Fitting a nanobody to a bacterial acetyltransferase

How can a protein cover a greasy surface that has charged groups all around it? Nonpolar side chains gain from being shielded from water, while charges and backbone amides need new partners when their water is removed. A site on a GNAT family acetyltransferase from Lactobacillales poses this problem, with aromatic and aliphatic residues lying beside glutamates and arginines. All structures here are modelled, and every effect on binding is a computational judgment of the predicted interface, with nothing measured.

The target sequence is: MEIMNLAVAKKFRGQKLAQKMIAEALNWSKQVGFRRVEIGTGSTGVAQLYLYQKCGFRMTHIEQDFFVRHYEEAIIENGLVLKDMVRLAQDLV

The starting nanobody is: QVQLQESGGGSVQAGGSLRLSCVASGSISNLYSMDWYRQAPGKQRELVAGIFGNILRGYGDFVKGRFTISRDNAKNTVYLQMDSLKPEDTAVYYCAAEERLSPSRTVTYWGHGTQVTVSS

A model of the two together, with the target as the first chain:
Amino acid sequence: MEIMNLAVAKKFRGQKLAQKMIAEALNWSKQVGFRRVEIGTGSTGVAQLYLYQKCGFRMTHIEQDFFVRHYEEAIIENGLVLKDMVRLAQDLV
Amino acid sequence: QVQLQESGGGSVQAGGSLRLSCVASGSISNLYSMDWYRQAPGKQRELVAGIFGNILRGYGDFVKGRFTISRDNAKNTVYLQMDSLKPEDTAVYYCAAEERLSPSRTVTYWGHGTQVTVSS
């Protein structure tokens, strides 16, 4: 992959929630009264997939080619071309 | 200071669709979330949908998959796609945004609202 793809990958990574921010977001969601929350991450984002499931999210569906449609340049994550968005969700009590 | 401007409201028959927009301007770099609320005459304002950190999306109980929130950070705009509209969805829809000033202090900004009317 060319060096220009690194800049696109950094932009994408800037959109991920850190572990501390996930807890804050869930607390916010409960405070304002949401009953269901959804989150997404790239299919090649193994750490994010694990983290979101550890925080109570379950995978619901795949948006195929999400990154192909929304980014003009290929994104390389964990040595793979990132194409698909994995959507996860949970119900809040 | 943050200013929020809603648009996209209007009249539609039941089963129809509308797309609301909310444009944020001003000192927007510290906003954590943007939300949609609605208020029908004689009723309390209720949460419709919200987006935190540009990727976590929340929905109110009555939405039941009919509405979808999304955000375009390049335009500082949040959208509410409303499908399968019902007469009970008739309300003024308000955009709101939250700014975290400190770990314990949050400020909420409100738009002026946009009317949505769903006729049977």
């Amino acid at each position: 992959m060319e060096i220009m793809n690194l800049a696109v990958a950094k932009k994408f990574r800037g959109q991920k929630l850190a572990q501390k921010m996930i807890a804050e977001a869930l607390n916010w969601s409960k405070q304002v009264g949401f009953r269901r929350v959804e989150i997404g991450t790239g299919s090649t984002g193994v750490a994010q997939l694990y983290l979101y499931q550890k925080c109570g999210f379950r995978m619901t569906h795949i948006e195929q080619d999400f990154f192909v449609r929304h980014y003009e340049e290929a994104i390389i994550e964990n040595g793979l071309v990132l194409k698909d968005m994995v959507r996860l969700a949970q119900d809040l009590v | 200071q943050v200013q929020l401007q809603e648009s996209g409201g209007g009249s539609v028959q039941a089963g129809g669709s509308l797309r609301l927009s909310c444009v944020a301007s001003g000192s927007i770099s510290n906003l954590y979330s943007m939300d949609w609320y609605r208020q029908a005459p004689g009723k309390q304002r209720e949460l419709v949908a919200g987006i935190f950190g540009n990727i976590l999306r929340g929905y109110g109980d009555f939405v039941k998959g009919r509405f979808t929130i999304s955000r375009d950070n390049a335009k500082n705009t949040v959208y509410l796609q409303m499908d399968s509209l019902k007469p009970e969805d008739t309300a003024v829809y308000y955009c709101a945004a939250e700014e975290r000033l400190s770990p314990s202090r949050t400020v909420t900004y409100w738009g002026h609202g946009t009317q949505v009317t769903v006729s049977s």

Residues are numbered sequentially along each chain, without an antibody numbering scheme. In the starting model, the binder's CDR2 loop reaches both the target helix bearing Ala25 and Trp28 and the strand running from Arg35 to Ile39. Each variant is compared with the parent sequence, meaning the best design up to that point.

What happens with Leu56→Gly in the binder's CDR2? The predicted effect is negative. The leucine rests against the target's Val37, Ile39 and Phe57, and without it the model cannot place the binder reliably. Glycine has no side chain to cover this nonpolar cluster, so an anchor is probably lost.

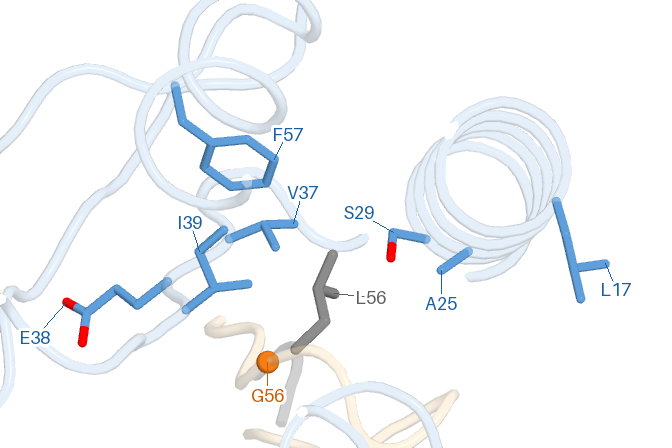
Leu56→Gly near the target's Val37, Ile39 and Phe57, with the old side chain in gray, the new one in orange and target residues in blue. These views use one predicted model apiece and draw its polar contacts as dashes; the text counts only contacts that most of the models share.

How does Leu56→His compare with the parent? It is predicted to be strongly deleterious, and again no dependable binding arrangement emerges. Histidine has bulk, but its flat, polar ring is likely a poor match for the greasy side chains that leucine touches.

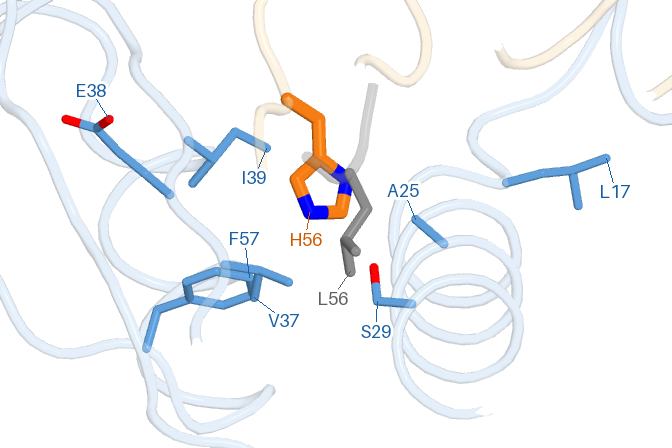
Leu56→His beside the target's Val37, Ile39 and Phe57.

What does Asn54→Gly do in the same loop? The modelled interaction gets much stronger. The asparagine only grazes the target's Gln15, and the glycine has no lasting contact, but the binder's Phe52 now reaches the target's Ser29 and Val37. Glycine permits backbone angles that other residues find costly, which may let the loop settle more closely. Gly54 joins the parent sequence.

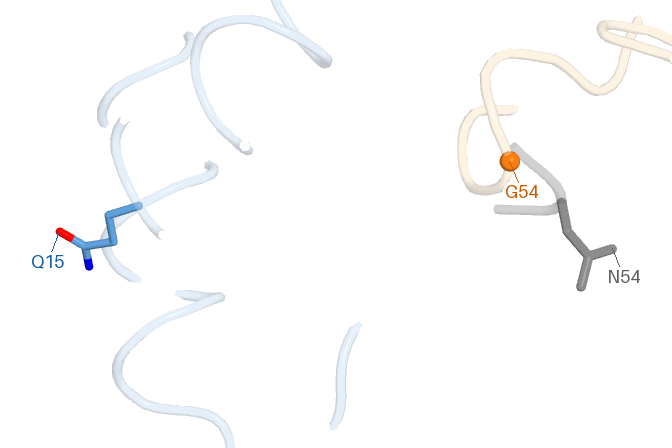
Asn54→Gly with the target's Gln15.

What about Gly50→Phe/Glu98→Met, in the binder's CDR2 and CDR3? The pair is computed to be highly unfavorable. In the parent, Gly50 lies just within reach of the target's Phe34, and Glu98 hydrogen-bonds to its Trp28. The variant's placement is uncertain. Crowding at position 50, the loss of that bond, or both could be responsible.

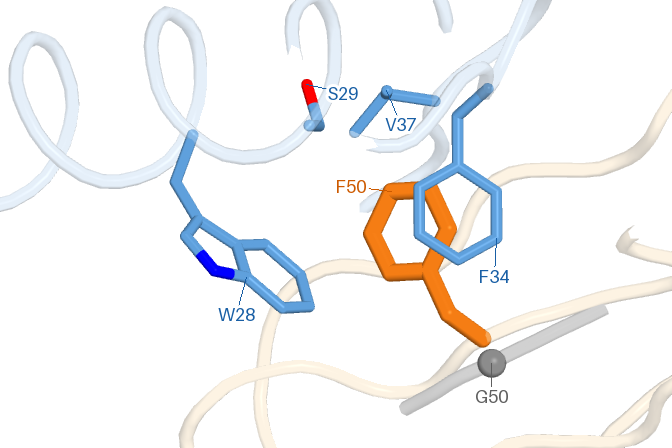
Gly50→Phe near the target's Trp28 and Phe34, with the variant laid onto the parent's pose.

Does the single methyl group added by Gly58→Ala matter? The calculation strongly disfavors it. This CDR2 glycine skims the target's Phe34, Arg36 and Val37. Alanine presses against Phe34, and the binder's Tyr32 gains a hydrogen bond to the target's Glu24 backbone. However, the binder's Ser33, Leu47 and Phe52 lose touch with the target's Trp28, Gly33 and Ser29, respectively. The methyl seems to act as a wedge in a tight space.

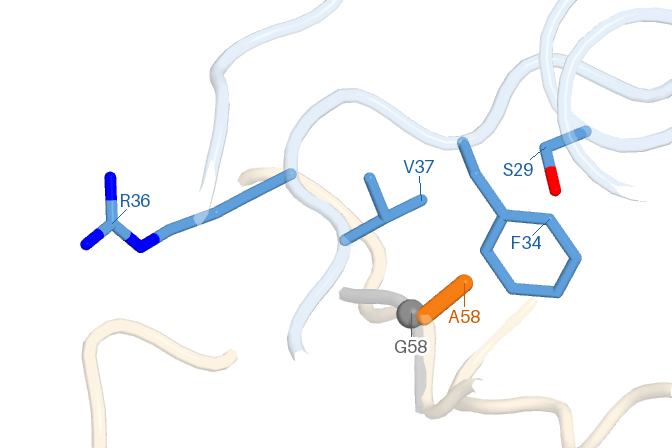
Gly58→Ala among the target's Phe34, Arg36 and Val37.

How does the binder respond to Tyr32→Arg/Arg105→Gly, in CDR1 and CDR3? The predicted effect is strongly negative. Tyr32 lies against the target's Trp28, which the arginine only brushes, while position 105 has no persistent contact in either form. The binder's Leu56 gains the target's Ala25, but Phe52 lets go of Ser29, Phe34 and Val37. Losing an aromatic partner for Trp28 is a plausible cause, though this variant cannot separate the two changes.

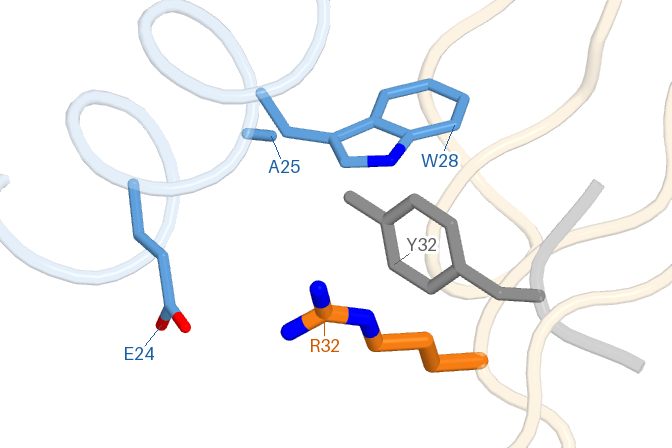
Tyr32→Arg beside the target's Glu24, Ala25 and Trp28.

What follows from swapping one isomer for another in Leu56→Ile? The modelled interaction gets much weaker. The parent's leucine touches the target's Val37 and Phe57, whereas the isoleucine variant has no well-defined position on the target. Isoleucine is similarly greasy but branches closer to the backbone. Taken with glycine and histidine, this suggests that shape matters here along with nonpolar character.

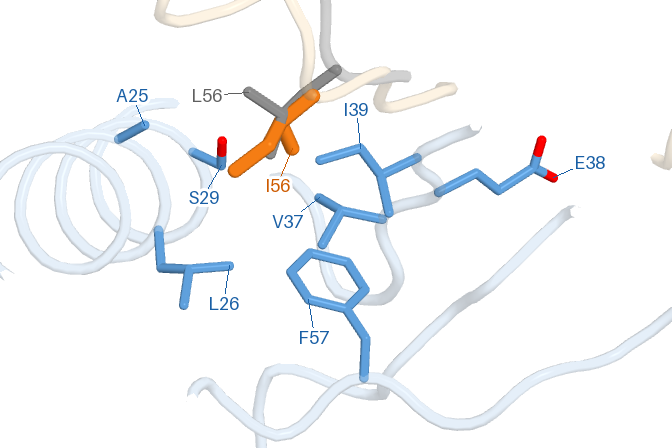
Leu56→Ile near the target's Val37, Ile39 and Phe57.

What does Tyr32→Arg do on its own? It is predicted to be deleterious. The arginine trades the tyrosine's contact with the target's Trp28 for a salt bridge to Glu24, and the binder shifts. Its Phe52 moves onto Glu24 and away from Ser29, Phe34 and Val37, while its Leu56 meets Ala25. An ion pair competing with water apparently does not repay the lost nonpolar contacts.

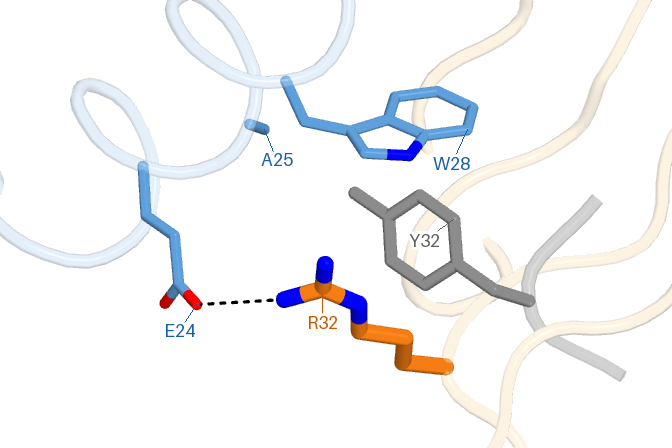
Tyr32→Arg alone, with the target's Glu24, Ala25 and Trp28.

How does Gly58→Tyr fare? It is computed to be very unfavorable. Glycine's light contacts with the target's Phe34, Arg36 and Val37 give way to a complex that the model cannot settle on. A space that seems tight for a methyl group is unlikely to hold an aromatic ring.

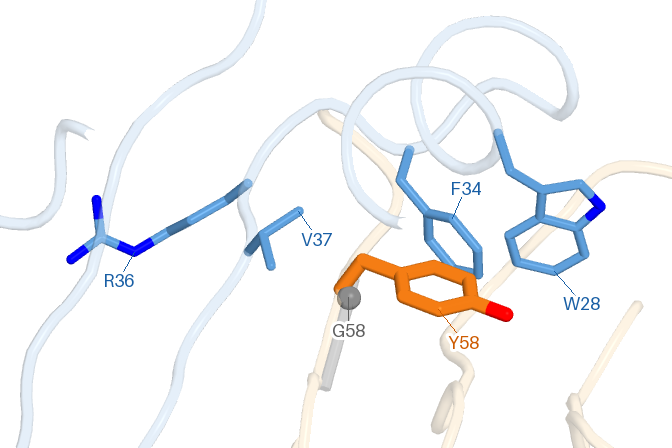
Gly58→Tyr near the target's Phe34, Arg36 and Val37, with the variant laid onto the parent's pose.

What is the effect of Tyr59→Asn, next along CDR2? The calculation disfavors it by a wide margin. Tyr59 makes backbone-to-backbone hydrogen bonds with the target's Arg35 and Arg36 and leans on Glu38, but the variant yields no trustworthy model of the complex. Asparagine offers the same backbone groups, so the tyrosine side chain probably helps hold this pairing in place.

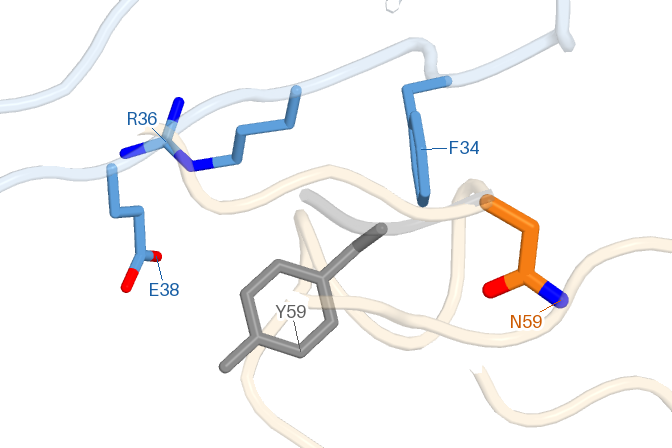
Tyr59→Asn near the target's Arg36 and Glu38, with the variant laid onto the parent's pose.

Where does Tyr32→Ala lead? The modelled interaction gets weaker. Alanine does not maintain the tyrosine's contact with the target's Trp28. The binder's Ile55 picks up the target's Gln15, Lys16 and Leu17, but Phe52 again leaves Ser29, Phe34 and Val37. Since arginine causes the same loss, the tyrosine ring may help seat the neighboring CDR2.

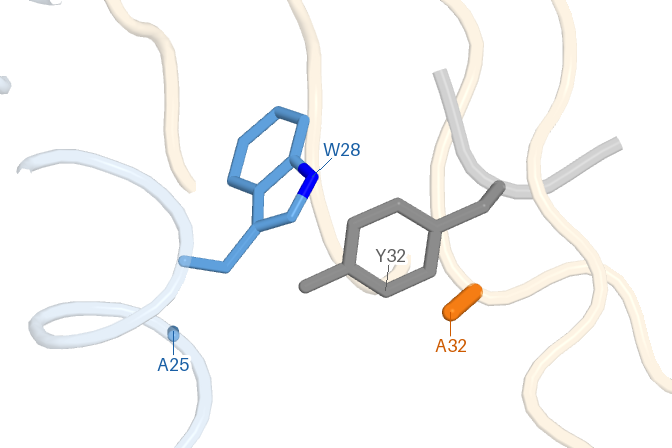
Tyr32→Ala beside the target's Ala25 and Trp28.

What about Gly50→Met, with no accompanying change? The predicted effect is large and negative. The glycine sits at the fringe of the target's Phe34, and with methionine the binder's position becomes doubtful. Even a flexible side chain seems to lack room. Crowding could therefore also explain the earlier phenylalanine variant, leaving the effect of Glu98→Met unknown.

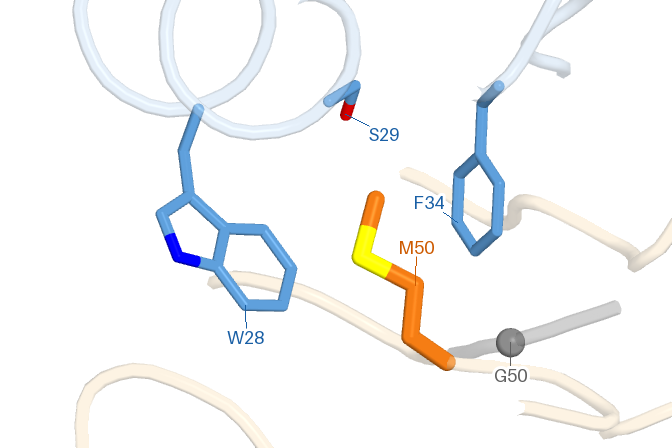
Gly50→Met near the target's Trp28, Ser29 and Phe34.

How does a different aromatic residue behave in Tyr59→Trp? It is predicted to be severely deleterious. Yet tryptophan keeps the backbone hydrogen bonds to the target's Arg35 and Arg36, as well as the contact with Glu38. The contacts do not explain this result, although both the smaller and the larger replacement rank well below tyrosine.

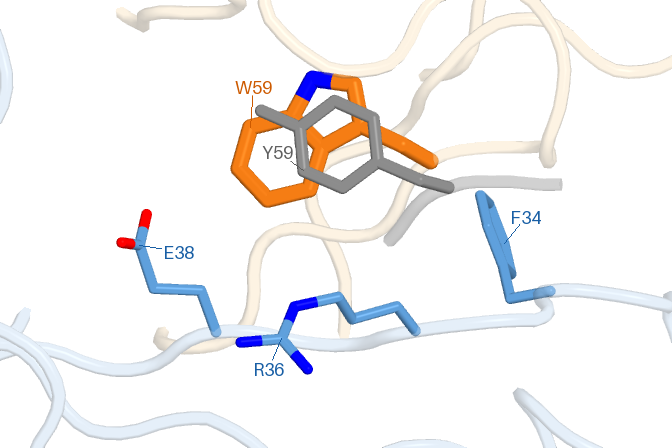
Tyr59→Trp beside the target's Arg36 and Glu38.

What comes of Gly53→Leu in the binder's CDR2? The change is computed to be favorable. Glycine hardly reaches the target's Ala25, whereas leucine nestles against Met21, Ile22 and Ala25. The binder's Ser33 loses its contact with the target's Trp28, but covering this nonpolar stretch of helix probably outweighs that. Leu53 is carried forward with Gly54.

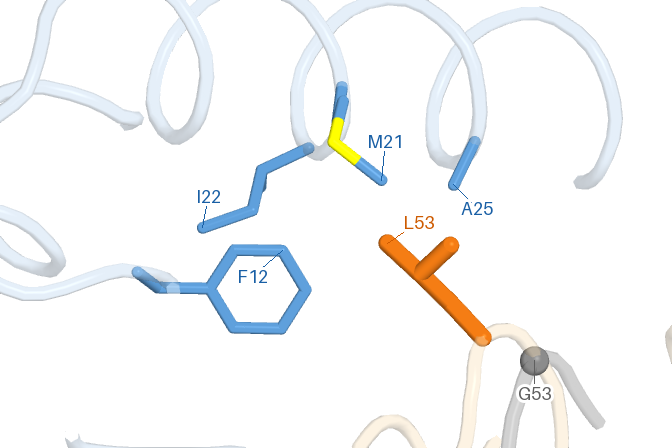
Gly53→Leu with the target's Met21, Ile22 and Ala25.

How does Gly58→Ala behave in this new parent? The predicted effect is negative, though less so than before. Alanine again turns glancing contacts into a firmer one with the target's Phe34. The binder's Tyr32 gains the target's Ala25, while Phe52 loses Ala25, Ser29 and Val37. In both backgrounds, the methyl appears to unseat its neighbors.

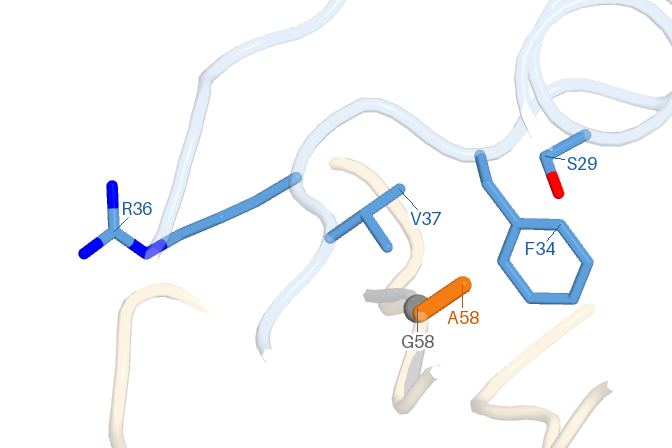
Gly58→Ala in the Leu53 background, among the target's Ser29, Phe34, Arg36 and Val37.

What happens when Arg57→Gly removes a charge from CDR2? The modelled interaction becomes far weaker. The change takes away a positive group near the target's like-charged Arg87 and preserves the backbone hydrogen bond to Glu38, while the binder's Leu53 slips off the target's Ile22. These contacts hardly account for so large an effect. Glycine may loosen a segment that pairs with the target strand, or the arginine may be attracted to the target's nearby Glu2.

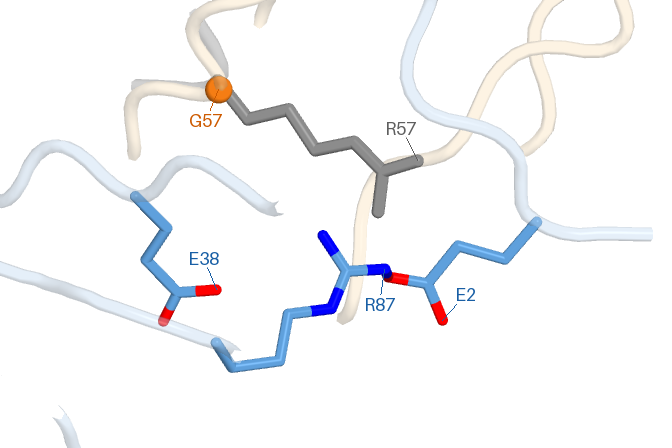
Arg57→Gly near the target's Glu2, Glu38 and Arg87.

What results from Phe52→Val/Glu98→Val, in CDR2 and CDR3? The pair is predicted to be beneficial. Phe52 spans the target's Ala25, Trp28, Ser29, Phe34 and Val37, of which the smaller valine keeps Trp28 and Phe34. Glu98 makes only marginal contact with Trp28 in this parent, while Val98 sits against it. The binder's Tyr32 gains the target's Ala25, though Leu53 loses Ile22 and Leu56 loses Val37. A more nonpolar setting for Trp28 or relief of crowding could explain the gain, but neither change is tested alone. Both are kept.

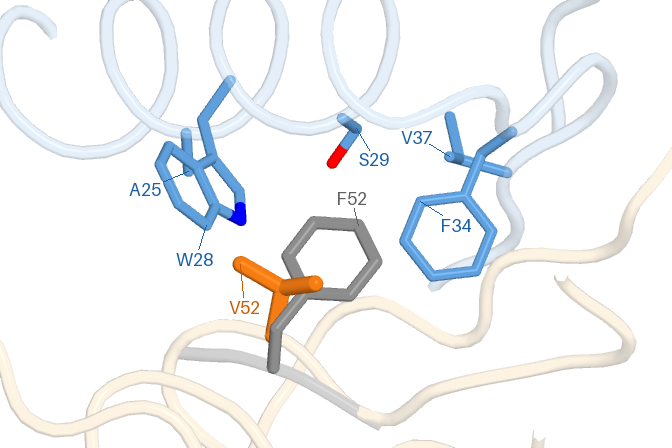
Phe52→Val among the target's Ala25, Trp28, Ser29, Phe34 and Val37.

The best design overall thus carries Phe52→Val/Gly53→Leu/Asn54→Gly/Glu98→Val. Its interface is modelled with confidence, and its predicted interaction is much stronger than that of the starting nanobody.

Its sequence is: QVQLQESGGGSVQAGGSLRLSCVASGSISNLYSMDWYRQAPGKQRELVAGIVLGILRGYGDFVKGRFTISRDNAKNTVYLQMDSLKPEDTAVYYCAAVERLSPSRTVTYWGHGTQVTVSS

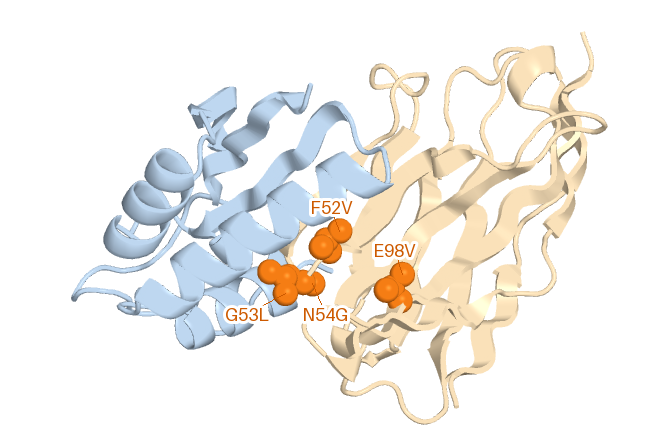
The whole final complex, with the target in pale blue, the binder in pale orange and the side chains that differ from the start as orange spheres.

What, then, does this target want from a binder? The predictions favor nonpolar cover for its helix. The binder's Tyr32, Val52 and Val98 surround the target's Trp28, with the two valines supported only as a pair, and Leu53 covers the target's Met21 and Ala25. At binder position 56, leucine is preferred to every alternative tried and ends up against the target's Ala25, Ile39 and Phe57. The binder's Ile55 and framework Leu47 add contacts with the target's Val8 and Ile39 and with Val32 to Phe34, respectively, though neither is varied.

Along the target strand, the predictions favor backbone pairing through the binder's Arg57 and Tyr59, with both side chains retained. In the final model, Arg57 also forms a salt bridge with the target's Glu2. Glycine is preferred at binder position 54, probably for the loop's shape, and at 50 and 58, where space seems scarce. The changes to avoid, by these calculations, are adding side chains at 50 or 58, replacing Leu56 or Tyr59 even with close relatives, stripping Arg57 to glycine, and giving up the ring of Tyr32, even in exchange for a salt bridge.